The target is a toxin from Thalassotalea.

Target sequence (residues cited without a prefix): MANYILSNKADSDLAEIYEYGVLNFGKEQASNYLIGLHDKFELIIQNKFIGLSADEISLGLKRALHNSHVIFYQEQDANILIVRVLRSEMDFERHLY

Starting antibody Fv (heavy chain H:, light chain L:, each numbered sequentially): VH: EVKLEESGGGLVQPGGSMKLSCAASGFTFSSPVVDWVRQSPEKGLEWVAEISLNPYNYAIHYAESVKGRFTVSRDDSKSSVYLQMNSLRAEDTGIYYCSGFFFLYWGQGTLVTVSA VL: QVVLTQSPGIMSASPGEKVTITCSASSSVSDMYWFQQKPGTSPKLWIYSTSTLASGVPARFRGSGSGTSYSLTISRMEAEDAATYYCQQDDDNTYTFGGGTKLEIK

Computed backbone of the complex, before any changes:
Amino acid sequence: MANYILSNKADSDLAEIYEYGVLNFGKEQASNYLIGLHDKFELIIQNKFIGLSADEISLGLKRALHNSHVIFYQEQDANILIVRVLRSEMDFERHLY
Amino acid sequence: EVKLEESGGGLVQPGGSMKLSCAASGFTFSSPVVDWVRQSPEKGLEWVAEISLNPYNYAIHYAESVKGRFTVSRDDSKSSVYLQMNSLRAEDTGIYYCSGFFFLYWGQGTLVTVSA
Amino acid sequence: QVVLTQSPGIMSASPGEKVTITCSASSSVSDMYWFQQKPGTSPKLWIYSTSTLASGVPARFRGSGSGTSYSLTISRMEAEDAATYYCQQDDDNTYTFGGGTKLEIK
């Protein structure tokens, strides 16, 4: 199966999620959360029906929910591109561009 | 695919120094931390050190057994982490792994032998 | 510093047998992690957050426990499960591993 690729902004999103988690919940819970995000990215690769269309934001964009975050991604030939990982209450249009 | 590769191991005398490298490659690799873990027949798996890859908060932690003798560092431009080992002792002998993303990814290890 | 003691050190199981490996902590810990290692290979994360199977781990594996007592269980031993299993915990920005349990197939 294909791999996932993190965009530069998605990479920063993961770093921010980890730092927030460490400060508020402790390192152990923060690391468990990121491992869980990794597992979710793997599930998205394995099952194209997990995500919902986000074409209203950008054509070809998809989203999937993971706890309090939304994963925005694009399907590519050999992999998926994780575009952003944002908190579910954010204004996605302002943060995606 | 994500790949970690350790290098720099070999034979060294007690009191000597050695520098290990951990290079990351592949399509996607993002890890908030990198850890060094060593393995020997006598002690099994033993955590050695961790370095944060967060550009805003450089946290470094060491196992008590290596504090003051080992230094971990990073070079973001080369996607690499280093372990500088000084004042080596026989009990430092083992296979040294670098591990990323909270022990999800592991290199294949590099052997360090500290022997007179 | 927390000391993890695994039991047994070595055990054998026939195919289809239930296997239980224990990990005892010298003081209470909030979570336990498990790694599988086969000869000549690097460790693999097997179970995290006490009971969550890592991606690709067969459903016959189960992690459980709390406080000072944790276990890894295989409901039905298969030949491919023969390996050394390590428990691990995070305590105050340090990590400790158990001594390992070598699981062999009969």

Every structure and binding outcome here comes from computation, not experiment.

H:Pro32 rests on Tyr18, while L:Asp31 hydrogen-bonds to Asn32 beside the like-charged Glu28. Do H:P32S and L:D31Y make a stronger binder, a weaker binder, or no change?

Result: A stronger predicted binder, which becomes the template for further mutations. H:Ser32 makes no lasting contact, but its neighbours reach Asp11 and Leu14, and L:Tyr31 lies against Glu28 and Gln29. Relieving charge repulsion may help, though neither mutation is tested alone.

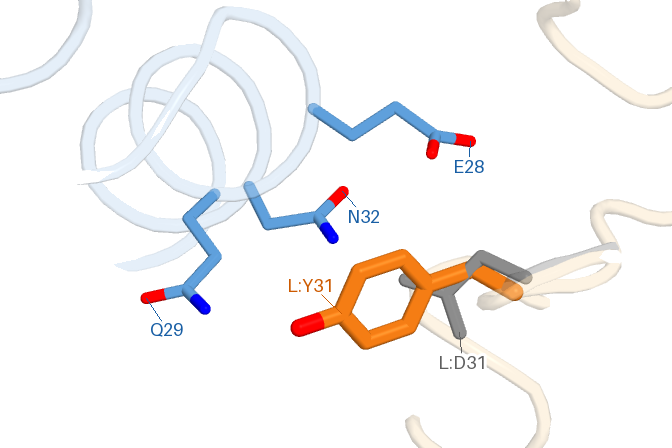
L:D31Y near Glu28, Gln29 and Asn32, with the old side chain gray, the new orange and target residues blue. Only one of the repeated predictions is pictured each time, with dashes for its possible hydrogen bonds; the text counts only contacts that most of the models share.

H:Asn54 hydrogen-bonds to Ala15's backbone, H:Tyr56 contacts Ala15, Glu16 and Glu19, and H:Leu104 touches His38. Is combining H:N54K, H:Y56L and H:L104I an improvement or a liability?

Result: It improves predicted binding and becomes the template. H:Lys54 disengages, H:Leu56 covers Tyr18, Glu19 and Val22, and H:Ile104 spans Ile35 and His38. H:Val33 and H:Leu53 also meet Tyr18, so better burial of nonpolar surface may explain the joint gain.

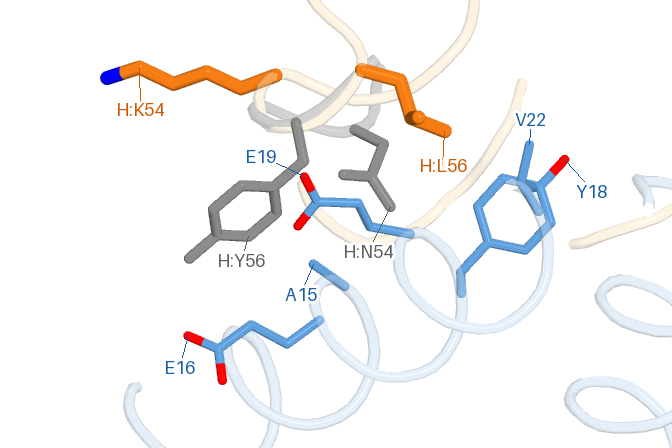
H:Y56L and H:N54K near Ala15, Glu16, Tyr18, Glu19 and Val22.

H:Phe102 nestles among Tyr18, Ser31, Leu34 and Ile35, while L:Leu53 grazes Asp39. Would you expect H:F102Y with L:L53S to push affinity up or down?

Result: Neither direction, by prediction, so the template stays. Both positions keep their contacts, suggesting that the site accommodates an added hydroxyl on the ring.

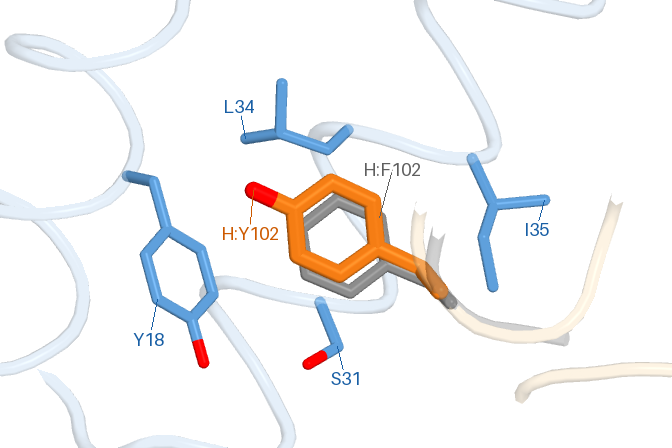
H:F102Y among Tyr18, Ser31, Leu34 and Ile35.

H:Tyr105 hydrogen-bonds to Tyr4 and His38, and L:Tyr31 touches Glu28 and Gln29. In which direction do H:Y105F and L:Y31K push binding?

Result: Predicted binding stays put, as does the template. H:Phe105 loses the hydrogen bonds but still meets His38, and L:Lys31 retains Glu28. New hydrogen bonds from L:Ser30 and L:Tyr33 to Glu28 may compensate.

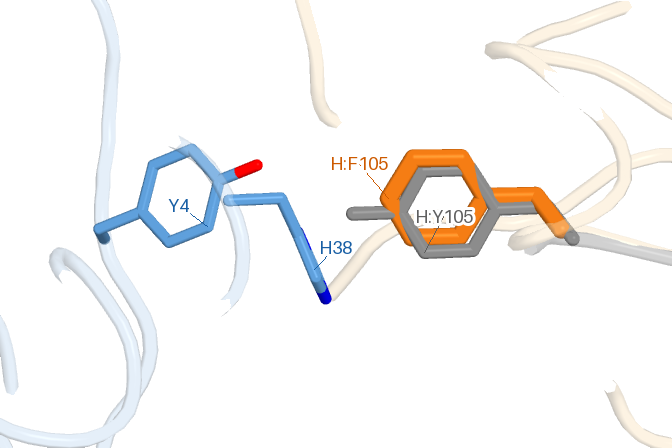
H:Y105F beside Tyr4 and His38.

H:Phe101 presses against Leu14, Leu34 and His38, and L:Tyr33 hydrogen-bonds to Asn32. Is the variant with H:F101L and L:Y33L stronger, weaker or unchanged?

Result: Weaker, as modelled, and it is dropped. H:Leu101 keeps only His38, and L:Leu33 merely brushes Asn32 and Ile35. Losing the ring's reach to the target's leucines is a plausible cause, although the mutations are not separated.

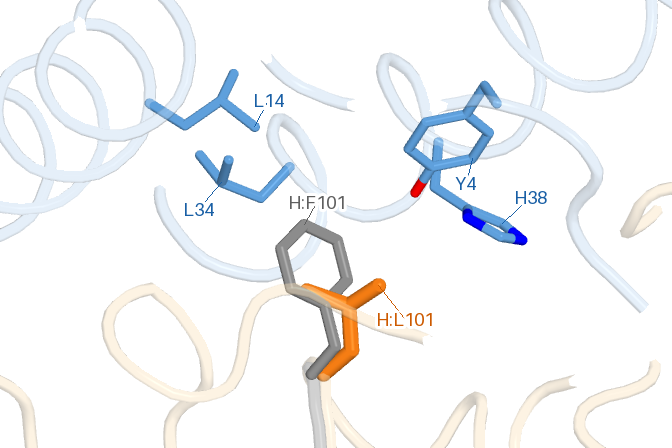
H:F101L near Tyr4, Leu14, Leu34 and His38.

H:Thr28 sits against Asp11, and H:Pro55 against Glu19. Does H:T28G with H:P55R improve binding, or is it a liability?

Result: It improves computed binding and becomes the template. H:Arg55 lies along Ala15 and Glu16 and forms a salt bridge with Glu19. H:Gly28 makes little contact, but H:Ser30 gains a backbone hydrogen bond to Asp11, and H:Ser31 meets Leu14 and Ala15. Removing the proline and threonine may let the loops settle, which could matter more than the added charge.

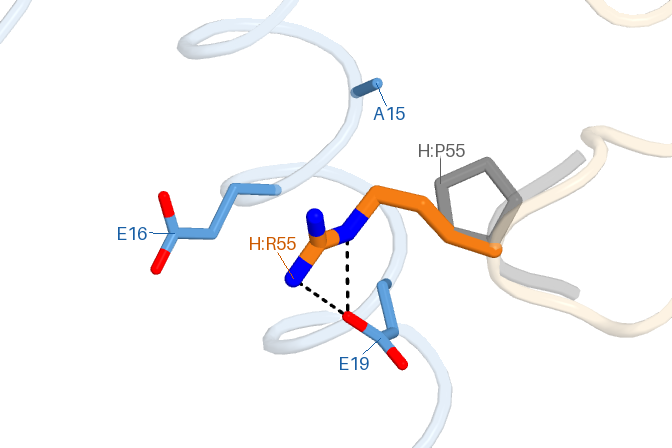
H:P55R beside Ala15, Glu16 and Glu19.

H:Ser30 bonds to Asp11 through its backbone, and H:Arg55 pairs with Glu19. In your view, do H:S30D and H:R55G move affinity up or down?

Result: Neither, the prediction suggests, and the template stands. H:Asp30 keeps its bond despite the like charge, while the backbones of H:Gly55 and H:Phe29 bond to Glu19 and Asp11, respectively. The salt bridge appears replaceable.

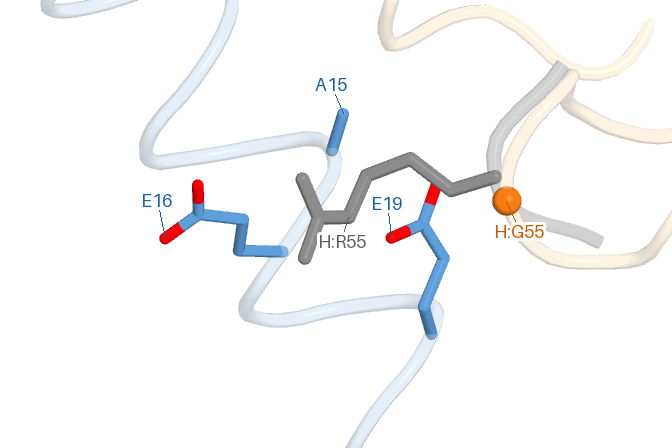
H:R55G beside Ala15, Glu16 and Glu19.

H:Phe29 scarcely reaches Asp11, while H:Arg55 spans Ala15, Glu16 and Glu19. Which way do H:F29S and H:R55L push binding?

Result: Nowhere, as computed, so the template remains. H:Ser29 gains a backbone hydrogen bond to Asp11, and H:Leu55 covers the same residues as arginine, again suggesting that charge is optional here.

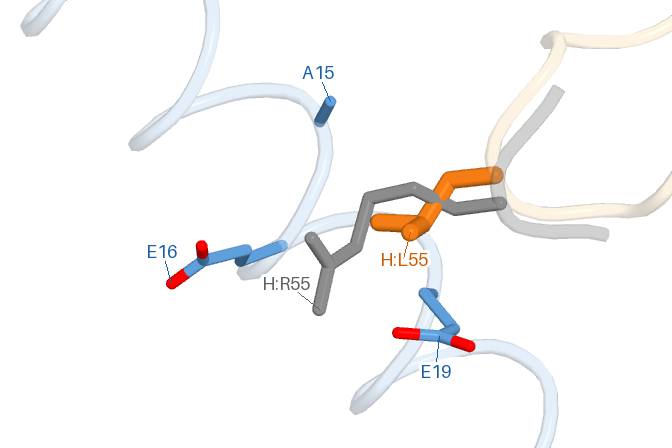
H:R55L beside Ala15, Glu16 and Glu19.

H:Leu56 covers Tyr18, Glu19 and Val22, while L:Ser55 touches Glu42 and bonds through its backbone to Asp39. Does H:L56R with L:S55Y count as stronger, weaker or no change?

Result: No predicted change, and neither is kept. H:Arg56 preserves leucine's contacts, probably through its hydrocarbon stem. L:Tyr55 adds packing against Asp39 and Leu43, without evident benefit.

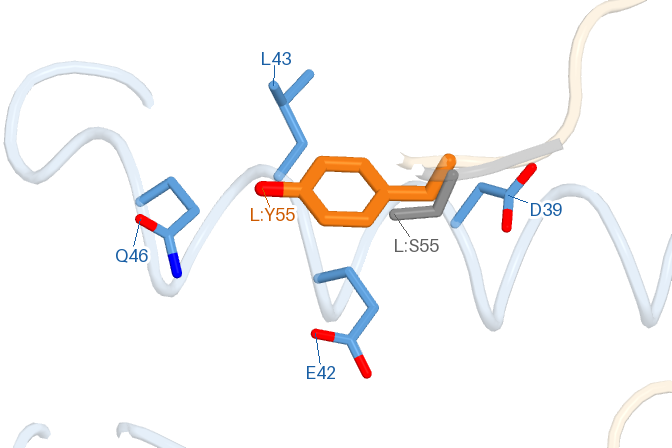
L:S55Y near Asp39, Glu42, Leu43 and Gln46.

H:Ile104 lies against Ile35 and His38, and H:Leu56 against Tyr18, Glu19 and Val22. Is H:L56R with H:I104H an improvement or a liability?

Result: A large predicted liability, so the template stays. H:Arg56 keeps the same contacts. H:His104 hydrogen-bonds to His38 but leaves Ile35, and H:Phe101 trades Leu14 for His38. Since the previous variant tolerates H:L56R, the likelier cause is a polar ring at H:104 disturbing nonpolar packing.

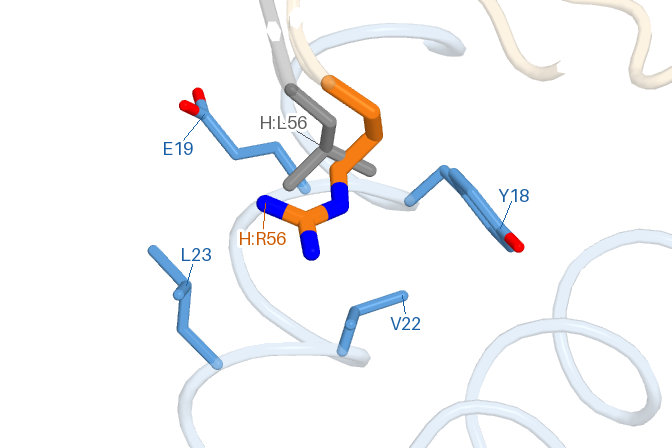
H:L56R near Tyr18, Glu19, Val22 and Leu23.

H:Arg55 pairs with Glu19, and L:Tyr33 hydrogen-bonds to Asn32. Would you say H:R55D and L:Y33P raise or lower affinity?

Result: Neither, as modelled, and the template holds. H:Asp55 touches Ala15 and the like-charged Glu19, while L:Pro33 loses steady contact. L:Tyr48 picks up Asn32 and Gly36, but the contacts do not readily explain this tolerance.

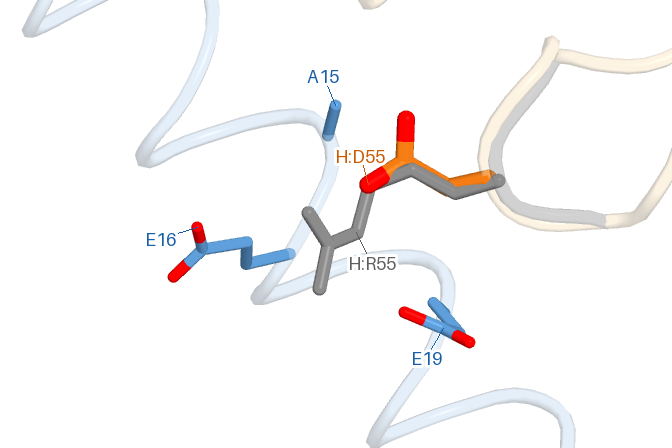
H:R55D beside Ala15, Glu16 and Glu19.

L:Tyr31 rests on Glu28 and Gln29, and L:Ser49 on Asn32. In which direction do L:Y31M and L:S49N move binding?

Result: Predicted binding stays level, leaving the template unchanged. L:Met31 keeps only Glu28, and L:Asn49 adds a hydrogen bond to Asn32, which may do little more than replace one with water.

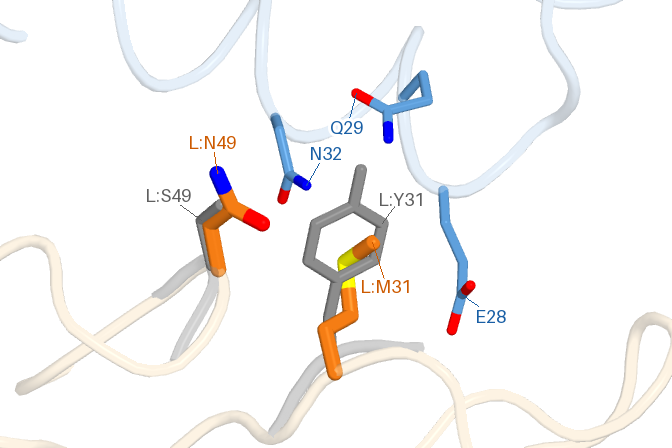
L:Y31M and L:S49N near Glu28, Gln29 and Asn32.

H:Glu50 forms a salt bridge with Lys27, L:Tyr31 touches Glu28 and Gln29, and L:Tyr33 bonds to Asn32. Is the variant with H:E50D, L:Y31R and L:Y33R stronger, weaker or unchanged?

Result: Unchanged in the prediction, and not adopted. H:Asp50 keeps the bridge, L:Arg31 forms another with Glu28, and L:Arg33 hydrogen-bonds to Ser31 and Asn32. The cost of stripping water from these charges may cancel their benefit.

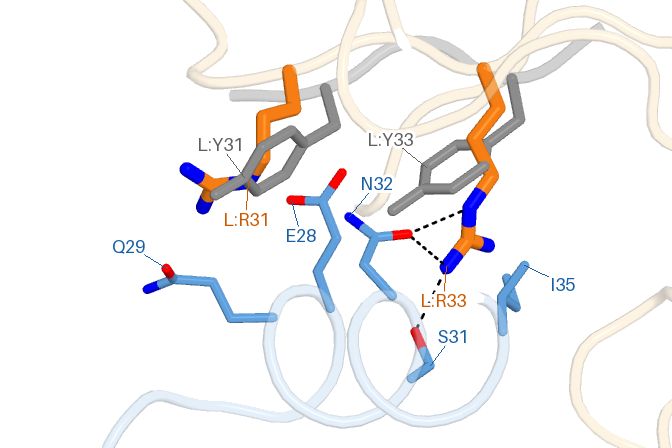
L:Y31R and L:Y33R near Glu28, Gln29, Ser31, Asn32 and Ile35.

H:Gly28 skims Leu6 and Asp11, H:Leu56 covers Tyr18, Glu19 and Val22, and L:Leu53 grazes Asp39. Do H:G28Y, H:L56F and L:L53G help or hinder binding?

Result: Neither; the variant is predicted neutral and is set aside. H:Tyr28 meets Ile5, Leu6 and Asp11 and hydrogen-bonds to Leu6's backbone, while the other two positions keep their contacts. Extra contact at this edge seems to add little.

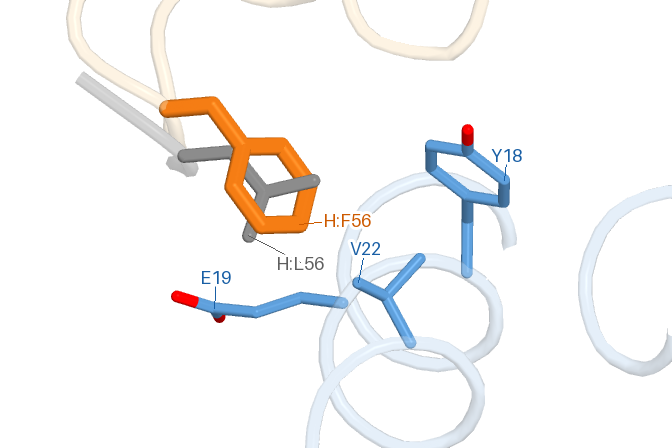
H:L56F beside Tyr18, Glu19 and Val22.

H:Leu56 reaches Tyr18, Glu19 and Val22, and L:Tyr31 meets Glu28 and Gln29. Do you expect H:L56V with L:Y31G to send affinity up or down?

Result: Neither way, as computed, so the template stands. H:Val56 loses Val22, and L:Gly31 hardly reaches Glu28, which L:Ser30 now hydrogen-bonds. Avoiding an acid at L:31 may matter more than having a ring.

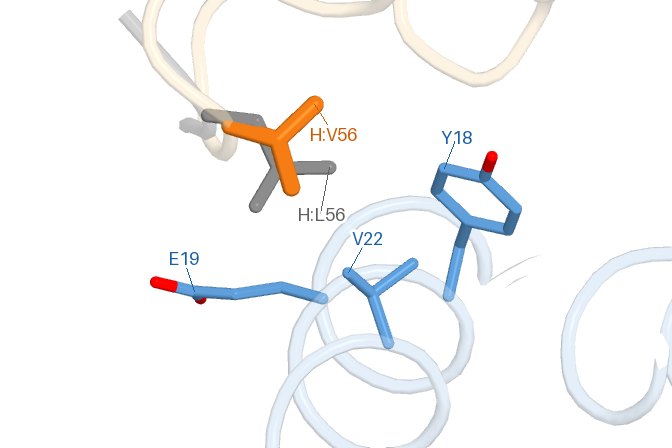
H:L56V beside Tyr18, Glu19 and Val22.

H:Leu53 touches Ala15 and Tyr18, and H:Phe102 sits among Tyr18, Ser31, Leu34 and Ile35. Where do H:L53I and H:F102H push binding?

Result: Nowhere, by prediction, and neither is kept. Both retain their contacts, and H:His102 adds a hydrogen bond to Ser31. A flat ring seems sufficient at H:102.

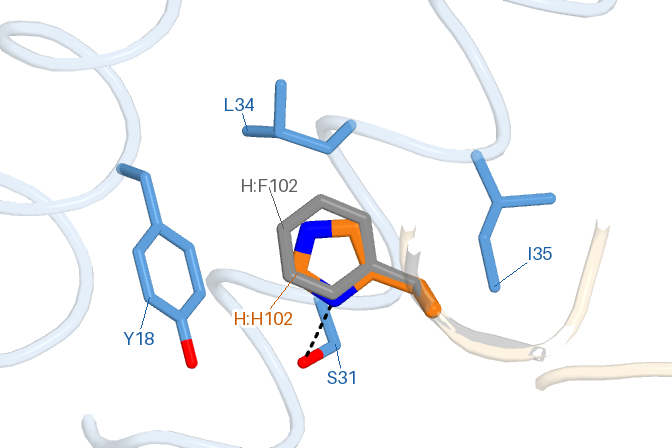
H:F102H among Tyr18, Ser31, Leu34 and Ile35.

Which design comes out best? The template carrying H:T28G, H:P32S, H:N54K, H:P55R, H:Y56L, H:L104I and L:D31Y is predicted to bind far better than the start, with a confidently modelled interface.

Its sequence: VH: EVKLEESGGGLVQPGGSMKLSCAASGFGFSSSVVDWVRQSPEKGLEWVAEISLKRLNYAIHYAESVKGRFTVSRDDSKSSVYLQMNSLRAEDTGIYYCSGFFFIYWGQGTLVTVSA VL: QVVLTQSPGIMSASPGEKVTITCSASSSVSYMYWFQQKPGTSPKLWIYSTSTLASGVPARFRGSGSGTSYSLTISRMEAEDAATYYCQQDDDNTYTFGGGTKLEIK

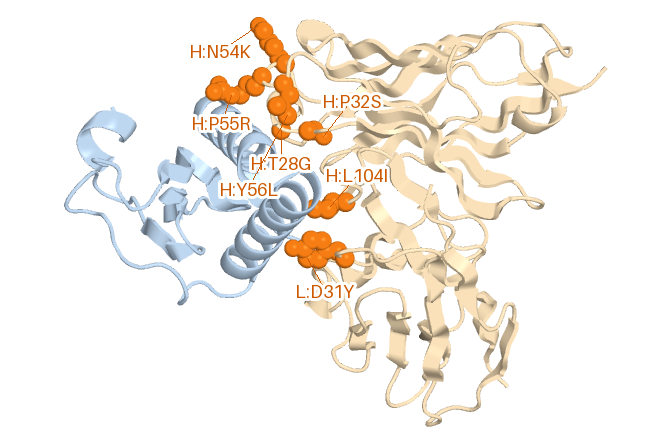
The final complex, with the target pale blue, the binder pale orange and side chains that differ from the start as orange spheres.

What does this target want from a binder? The predictions favor covering Leu14, Tyr18, Leu34, Ile35 and His38 with the heavy chain's third loop: phenylalanine at H:101, an aromatic ring at H:102 and an aliphatic residue such as isoleucine at H:104. H:Val33, H:Leu53 and H:Leu56 complete the packing around Tyr18, with latitude at H:56. Around this core, an acid at H:50 pairs with Lys27, and L:Tyr48 meets Ile35 and Asp39.

The predictions accept varied residues at H:55 and L:31, but lean away from proline at the former and aspartate at the latter. Extra salt bridges and hydrogen bonds bring no consistent predicted gain. Although these mutations are tested only in combination, the ones most worth avoiding appear to be shrinking H:Phe101 and, above all, placing histidine at H:104.